# Editing a minibinder against a MerR family regulator

The target is the mercuric resistance operon regulatory protein of Propionivibrio, a MerR family transcriptional regulator.

Target sequence: MTSELSKGLTSIVDLAEASGIAIGTIRHYQNVGLIQKPARAQYGGFRRYTQEDIDRLKFIQNALDIGFTLKEIAEILQHQRKGEESALFALLNSRKSAIEKEIRTLNRNLEYLVNLSAHCTPTQASAPG

Starting binder: SREARRRRYARAAQRRRERAERRRRERAASGEARTRRGLAEDAEDEVDIKIEAILIWLFSTPQ

In silico complex, binder last:
Amino acid sequence: MTSELSKGLTSIVDLAEASGIAIGTIRHYQNVGLIQKPARAQYGGFRRYTQEDIDRLKFIQNALDIGFTLKEIAEILQHQRKGEESALFALLNSRKSAIEKEIRTLNRNLEYLVNLSAHCTPTQASAPG
Amino acid sequence: SREARRRRYARAAQRRRERAERRRRERAASGEARTRRGLAEDAEDEVDIKIEAILIWLFSTPQ
Repeated sequence: MTSELSKGLTSIVDLAEASGIAIGTIRHYQNVGLIQKPARAQYGGFRRYTQEDIDRLKFIQNALDIGFTLKEIAEILQHQRKGEESALFALLNSRKSAIEKEIRTLNRNLEYLVNLSAHCTPTQASAPG
Repeated sequence: SREARRRRYARAAQRRRERAERRRRERAASGEARTRRGLAEDAEDEVDIKIEAILIWLFSTPQ
């Protein structure tokens, strides 16, 4: 009887599959210090990855999605390590405000173009009555 | 404590998610889901959800 073995994340390939992030990207994050390489197992020479590694990659992906740079992500992690909660909230709130402002600006610009298009193609409403 | 803070953020994240779902449903029912305003509000709600996920991770993952 073959039971499904608990899948240990024993390689960067396993981590990439579990996280959905390309291997080259994961290696880049390791090289710049955003995530750590686990120590090799003494007997096997393989590195062990955990769910915490997946969760950290998801955090990095979420932060990139909302527009943080890798440098800013490193700053967020540094503030976390130092327990500097007000600095963390300030960075997140500043990013949120910037996104909300951009959304409002894009909506205003789009509305302007829509209104121009409506004035350029008058319908039967230009007829009397 | 860190765990109490995590619970606070998790509760806030859940309430925010529920509110975002309600707002999305209301926009769909009113026919505004595909308007520029409705899409912008969906995008803002998505940003809020991602920020809450970041907060939960930052303050609840011990390391």

All structures and outcomes described here are a model's predictions, and none has been verified by experiment.

## The middle and end of the binder's second helix

The first trial was Val47→Glu + Phe59→Glu. Binder Val47 had rested on target Ile99, and binder Phe59 on target Glu85, Leu88 and Phe89. Predicted binding was reduced, so the starting sequence remained the working design. The model could not place this variant reliably. Charges probably suited these largely nonpolar surfaces poorly, though either edit could have been responsible.

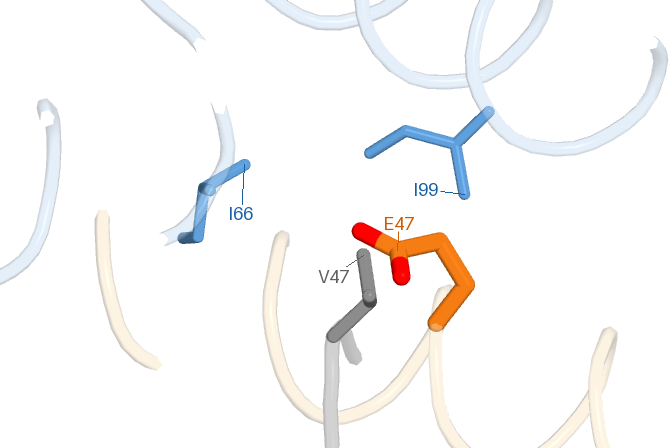
Val47→Glu near target Ile66 and Ile99, with the old side chain in gray, the new one in orange and target residues in blue. Dashes in these pictures mark polar contacts in a single prediction; the discussion ignores those that don't recur across predictions.

Next came Glu44→Leu + Trp57→Phe. Glu44 had touched target Ile103, while Trp57 lay against target Asp55, Arg56, Phe59 and Leu77. The pair was predicted to stabilize the complex and entered the working design. Leu44 met target Glu100 and Ile103, and Phe57 kept the tryptophan's partners except Leu77. Leucine may have offered a better nonpolar surface while removing an acid near Glu100, but its effect was not isolated.

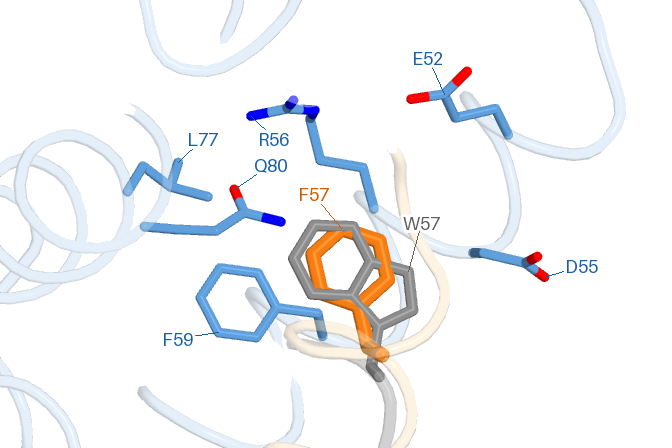
Trp57→Phe beside target Asp55, Arg56, Phe59 and Leu77.

Ile54→Glu + Leu58→Val altered neighbors one helical turn apart. Ile54 had sat among target Phe59, Asn62, Ala63 and Leu92. Leu58 had touched target Phe59, Ile76, Gln80 and Leu88, with a backbone hydrogen bond to Gln80. Predicted affinity was much lower, and the edits were dropped. No dependable bound structure emerged. Burying a charge, shortening the leucine, or both could have disrupted this hydrophobic patch.

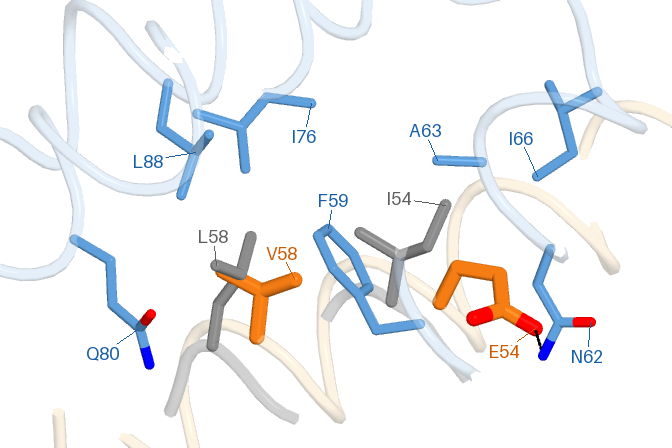
Ile54→Glu + Leu58→Val among target Phe59, Asn62, Ala63, Ile76, Gln80 and Leu88.

Phe57→Met replaced the ring lying against target Asp55, Arg56 and Phe59 with a flexible chain. This was expected to hurt considerably, and Phe57 stayed. The binder's position became uncertain, suggesting that the flat, rigid ring had helped to seat it.

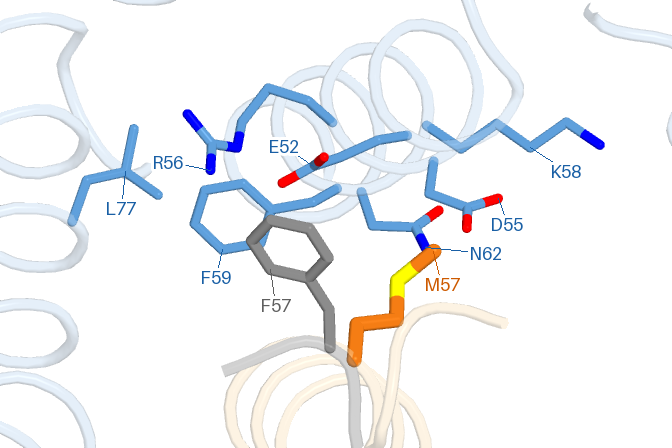
Phe57→Met near target Asp55, Arg56, Lys58 and Phe59.

The same edit was then tried as Ala40→Glu + Phe57→Met, where Ala40 had only grazed target Ile103. Predicted affinity was lower than that of the working design, and neither edit was kept. Glu40 leaned on target Ile103 and hydrogen-bonded to Asn107. Met57 touched target Lys58 and Phe59 but left Asp55 and Arg56, and binder Lys50 lost its packing against target Asp65. The loss was milder than with Met57 alone, so Glu40 may have partly compensated.

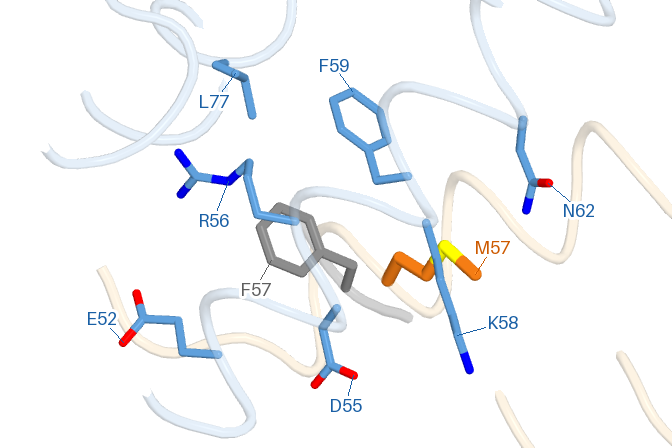
Phe57→Met from the paired trial, with target Asp55, Arg56, Lys58 and Phe59.

Ile54→Phe put a ring where isoleucine had contacted target Phe59, Asn62, Ala63 and Leu92. It was predicted to diminish binding sharply and was discarded. The model found no convincing arrangement for the complex. Since both side chains are hydrophobic, size or shape was the likely problem.

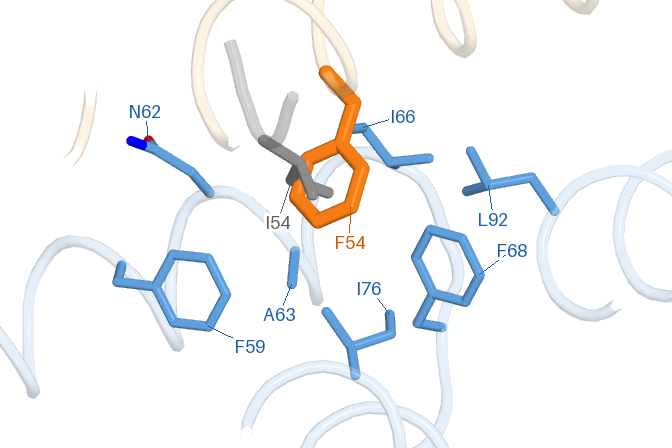
Ile54→Phe surrounded by target Phe59, Asn62, Ala63, Ile66 and Leu92.

## The start of the second helix

Arg36→Pro changed a binder residue that had touched only target Leu110. Predicted binding was improved, and proline was carried forward. Pro36 nestled against target Leu110, Glu111 and Val114, while binder Ala40 and Ala43 gained contacts with target Asn107 and Ile103, respectively. Binder Asp48 also came near the like-charged target Glu100. Proline is often tolerated in a helix's first turn, and its compact ring probably let this end lie closer to the target.

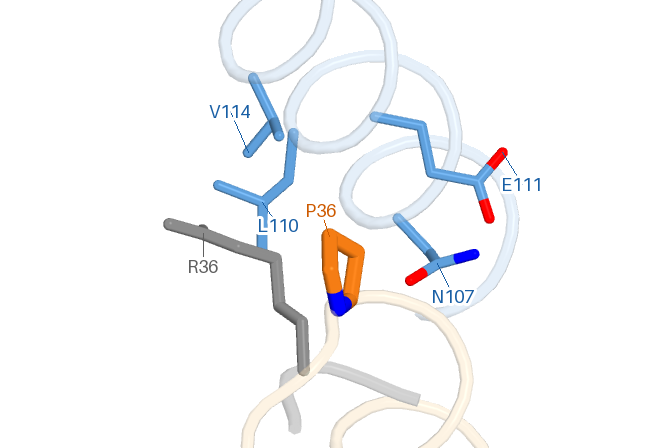
Arg36→Pro facing target Asn107, Leu110, Glu111 and Val114.

Arg37→Ala trimmed the adjacent side chain, which had just brushed target Asn107 and Glu111. Predicted binding was essentially unchanged, so Arg37 remained. Alanine still skimmed Asn107, and the long arginine apparently added little.

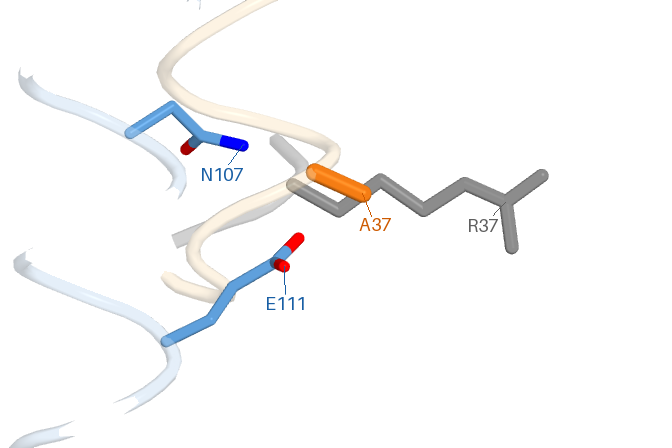
Arg37→Ala near target Asn107 and Glu111.

## The patch around target Phe59 and its flanks

Ala43→Leu + Ile54→Tyr enlarged two binder residues. Ala43 had contacted target Ile103, and Ile54 now lay against target Phe59, Asn62, Ala63 and Ile66. The pair was predicted to destabilize the complex severely and was set aside. Its contacts could not be modelled with confidence. Crowding at position 54 would agree with the phenylalanine trial, although Leu43 may also have contributed.

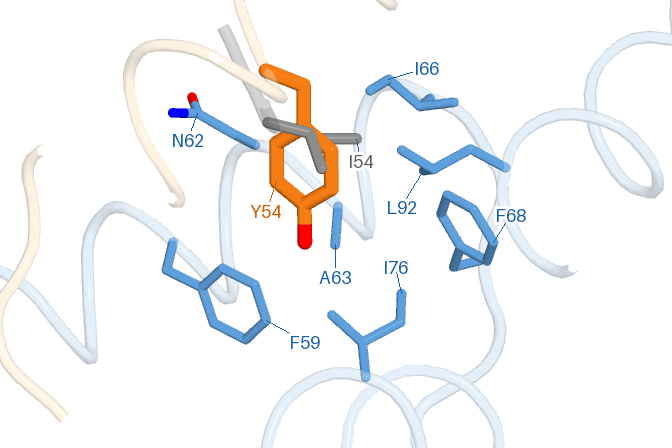
Ile54→Tyr among target Phe59, Asn62, Ala63, Ile66 and Leu92.

Phe57→Ile put a branched side chain where the ring had met target Asp55, Arg56 and Phe59. The edit was expected to hurt, and the working design kept phenylalanine. Ile57 exchanged target Arg56 for Lys58, and binder Lys50 again stopped packing against target Asp65. As with methionine, being hydrophobic seemed insufficient without an aromatic face.

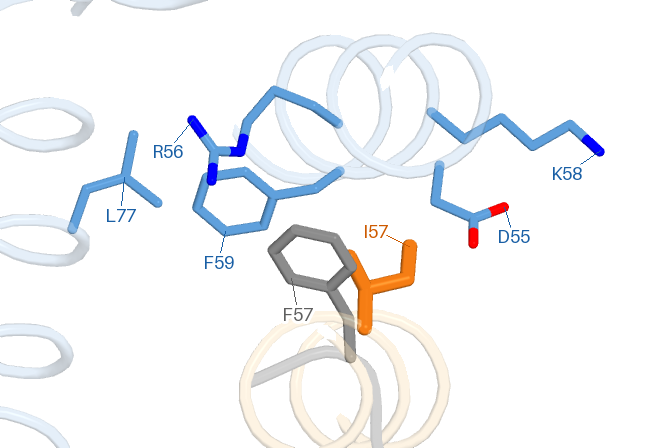
Phe57→Ile beside target Asp55, Arg56, Lys58 and Phe59.

Lys50→His + Leu58→Ser followed. Lys50 had formed a salt bridge with target Asp65 and touched Ile66, while Leu58 filled the space among target Phe59, Ile76, Gln80 and Leu88. Predicted binding was greatly reduced, and both edits were rejected. The binder had no well-defined placement. Mostly neutral histidine would be a poor partner for aspartate, and small, polar serine would leave nonpolar surface uncovered, but the trial did not separate these explanations.

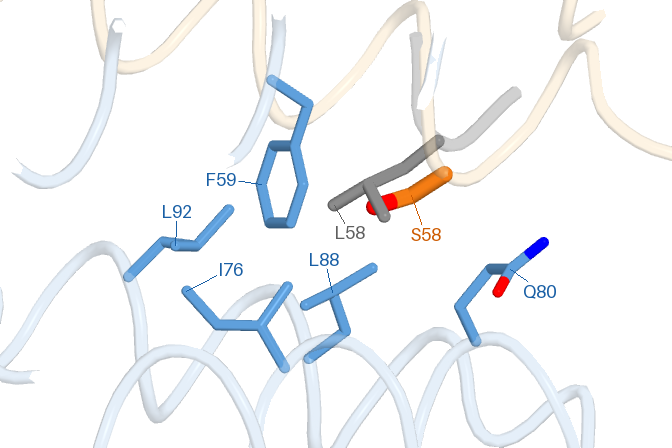
Leu58→Ser with target Phe59, Ile76, Gln80, Leu88 and Leu92.

Lys50→Arg + Ile51→Val + Ile54→Val changed the partner of target Asp65, a residue resting on target Lys96, and the isoleucine beside target Ala63. Predicted affinity was about the same, leaving the working design as it was. Arg50 preserved the salt bridge and hydrogen-bonded to target Asn62, Val51 still touched Lys96, and Val54 traded target Ile66 for Leu92. Binder Gln63 also gained a hydrogen bond to the backbone of target Gln80. Retaining the charge and the compact, branched shapes probably preserved the fit.

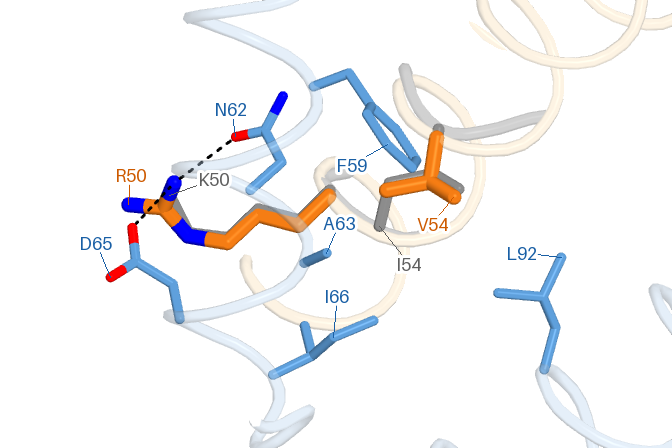
Lys50→Arg + Ile54→Val near target Phe59, Asn62, Ala63, Asp65 and Ile66.

## The first helix, the loops and the interface edges

In the binder's first helix, Arg5→Met + Tyr9→Val replaced an arginine salt-bridged to target Glu85 and a tyrosine lying on target Phe89. Predicted binding hardly changed, and the pair was not adopted. Met5 reached Phe89, while Val9 made no consistent contact. Either the original contacts mattered little or methionine made up for them.

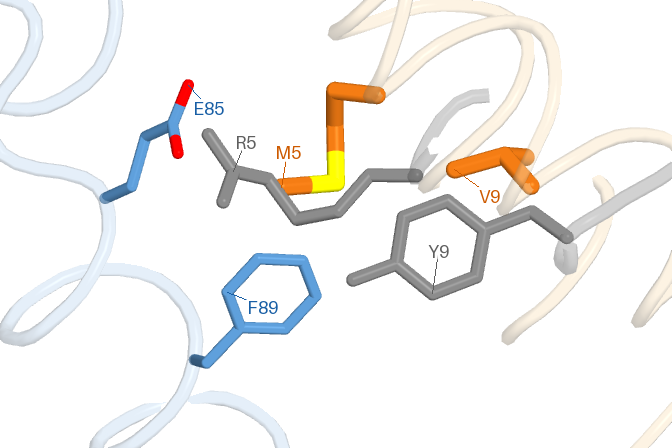
Arg5→Met + Tyr9→Val opposite target Glu85 and Phe89.

Tyr9→Phe + Thr61→Leu altered the same tyrosine and a binder loop residue that had hydrogen-bonded to target Gln80. Together they were predicted to boost binding, and both joined the working design. Leu61 lay against Gln80, binder Leu58 lost its backbone hydrogen bond to that residue, and Phe9 had no persistent partner in this model. The new packing may have outweighed the lost hydrogen bonds, but neither edit was tested alone.

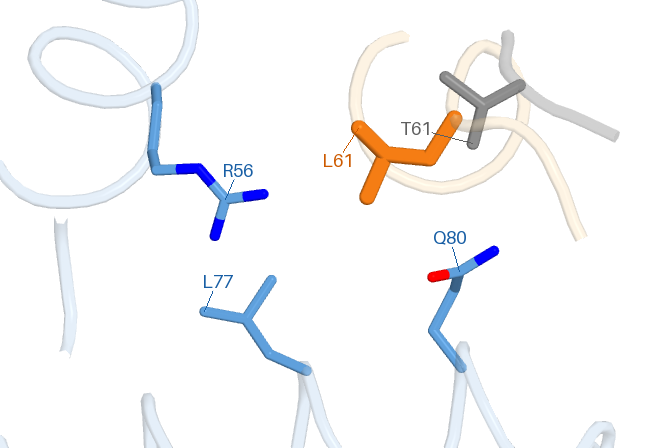
Thr61→Leu near target Arg56, Leu77 and Gln80.

Pro36→Arg + Phe57→Trp restored two starting residues. Pro36 had touched target Leu110, Glu111 and Val114, and Phe57 had touched target Asp55, Arg56 and Phe59. Predicted affinity was far lower, so both stayed. Trp57 regained target Leu77, but Arg36 reached only Leu110, and binder Ala40 and Ala43 lost their packing against target Asn107 and Ile103. Undoing proline's close fit likely explained at least part of the loss, while tryptophan's share remained uncertain.

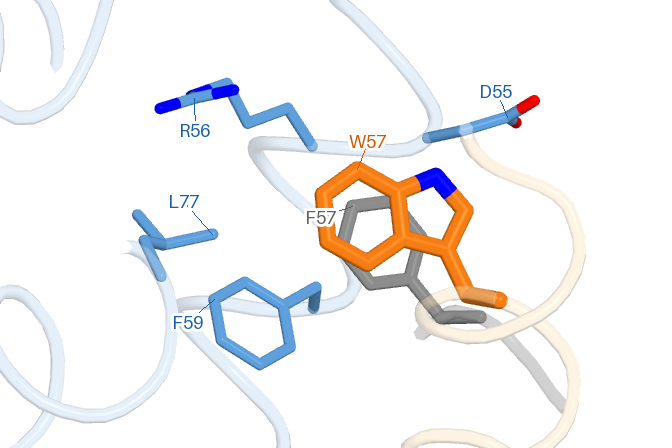
Phe57→Trp beside target Asp55, Arg56, Phe59 and Leu77.

Arg34→Glu + Ile49→Leu + Glu52→Leu changed one loop residue and two second-helix residues of the binder, none in regular contact with the target. The combination was expected to help and was carried forward. The new side chains also lacked steady partners, so contacts did not explain the gain. An effect on the binder's own fold was possible, since leucine favors helices.

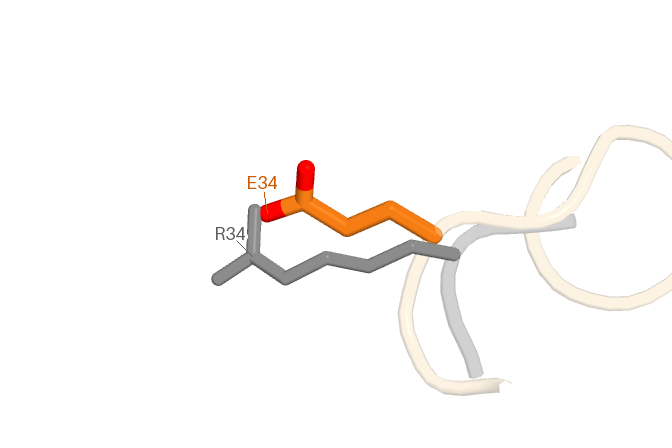
Arg34→Glu, with no target residue near enough to be drawn.

Arg5→Gln removed the charge from a binder residue that had paired with target Glu85 and touched Phe89. Predicted binding was about the same, and Arg5 was retained. Gln5 made only a glancing contact with Glu85, again suggesting that this salt bridge contributed little.

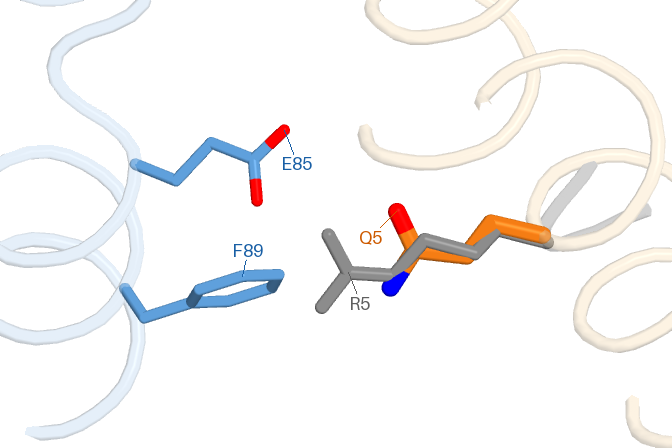
Arg5→Gln near target Glu85 and Phe89.

## The interface as a whole

The best design carried Tyr9→Phe + Arg34→Glu + Arg36→Pro + Glu44→Leu + Ile49→Leu + Glu52→Leu + Trp57→Phe + Thr61→Leu. Its predicted affinity was much higher than the starting binder's, and its interface was modelled confidently, with Phe9 now against target Phe89.

Final binder: SREARRRRFARAAQRRRERAERRRRERAASGEAETPRGLAEDALDEVDLKILAILIFLFSLPQ

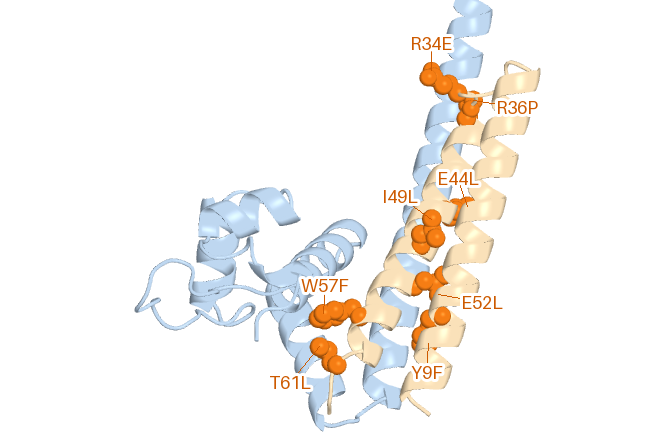
The final complex, with the target in pale blue, the binder in pale orange and side chains that differ from the start as orange spheres.

The predictions favored a long binder helix anchored around target Phe59. They preferred a compact, branched residue at binder position 54 (isoleucine, or valine in one combination), phenylalanine at 57 and probably leucine at 58, which was never changed alone. Lysine or arginine at 50 paired with target Asp65. Binder Val47, Ile51, Leu55 and Phe59 extended the nonpolar face, and the unedited Asp48 formed a salt bridge with target Lys96.

Toward the ends, the predictions favored Pro36 against target Leu110 and Glu111. Leu44 and Leu61 added packing, although each arrived with another edit, while binder positions 5 and 37 tolerated the substitutions tried. The predictions argued against aromatic bulk at 54 and against methionine or isoleucine at 57. On the less direct evidence of paired edits, they also discouraged acids at binder positions 47, 54 and 59, and smaller side chains at 58.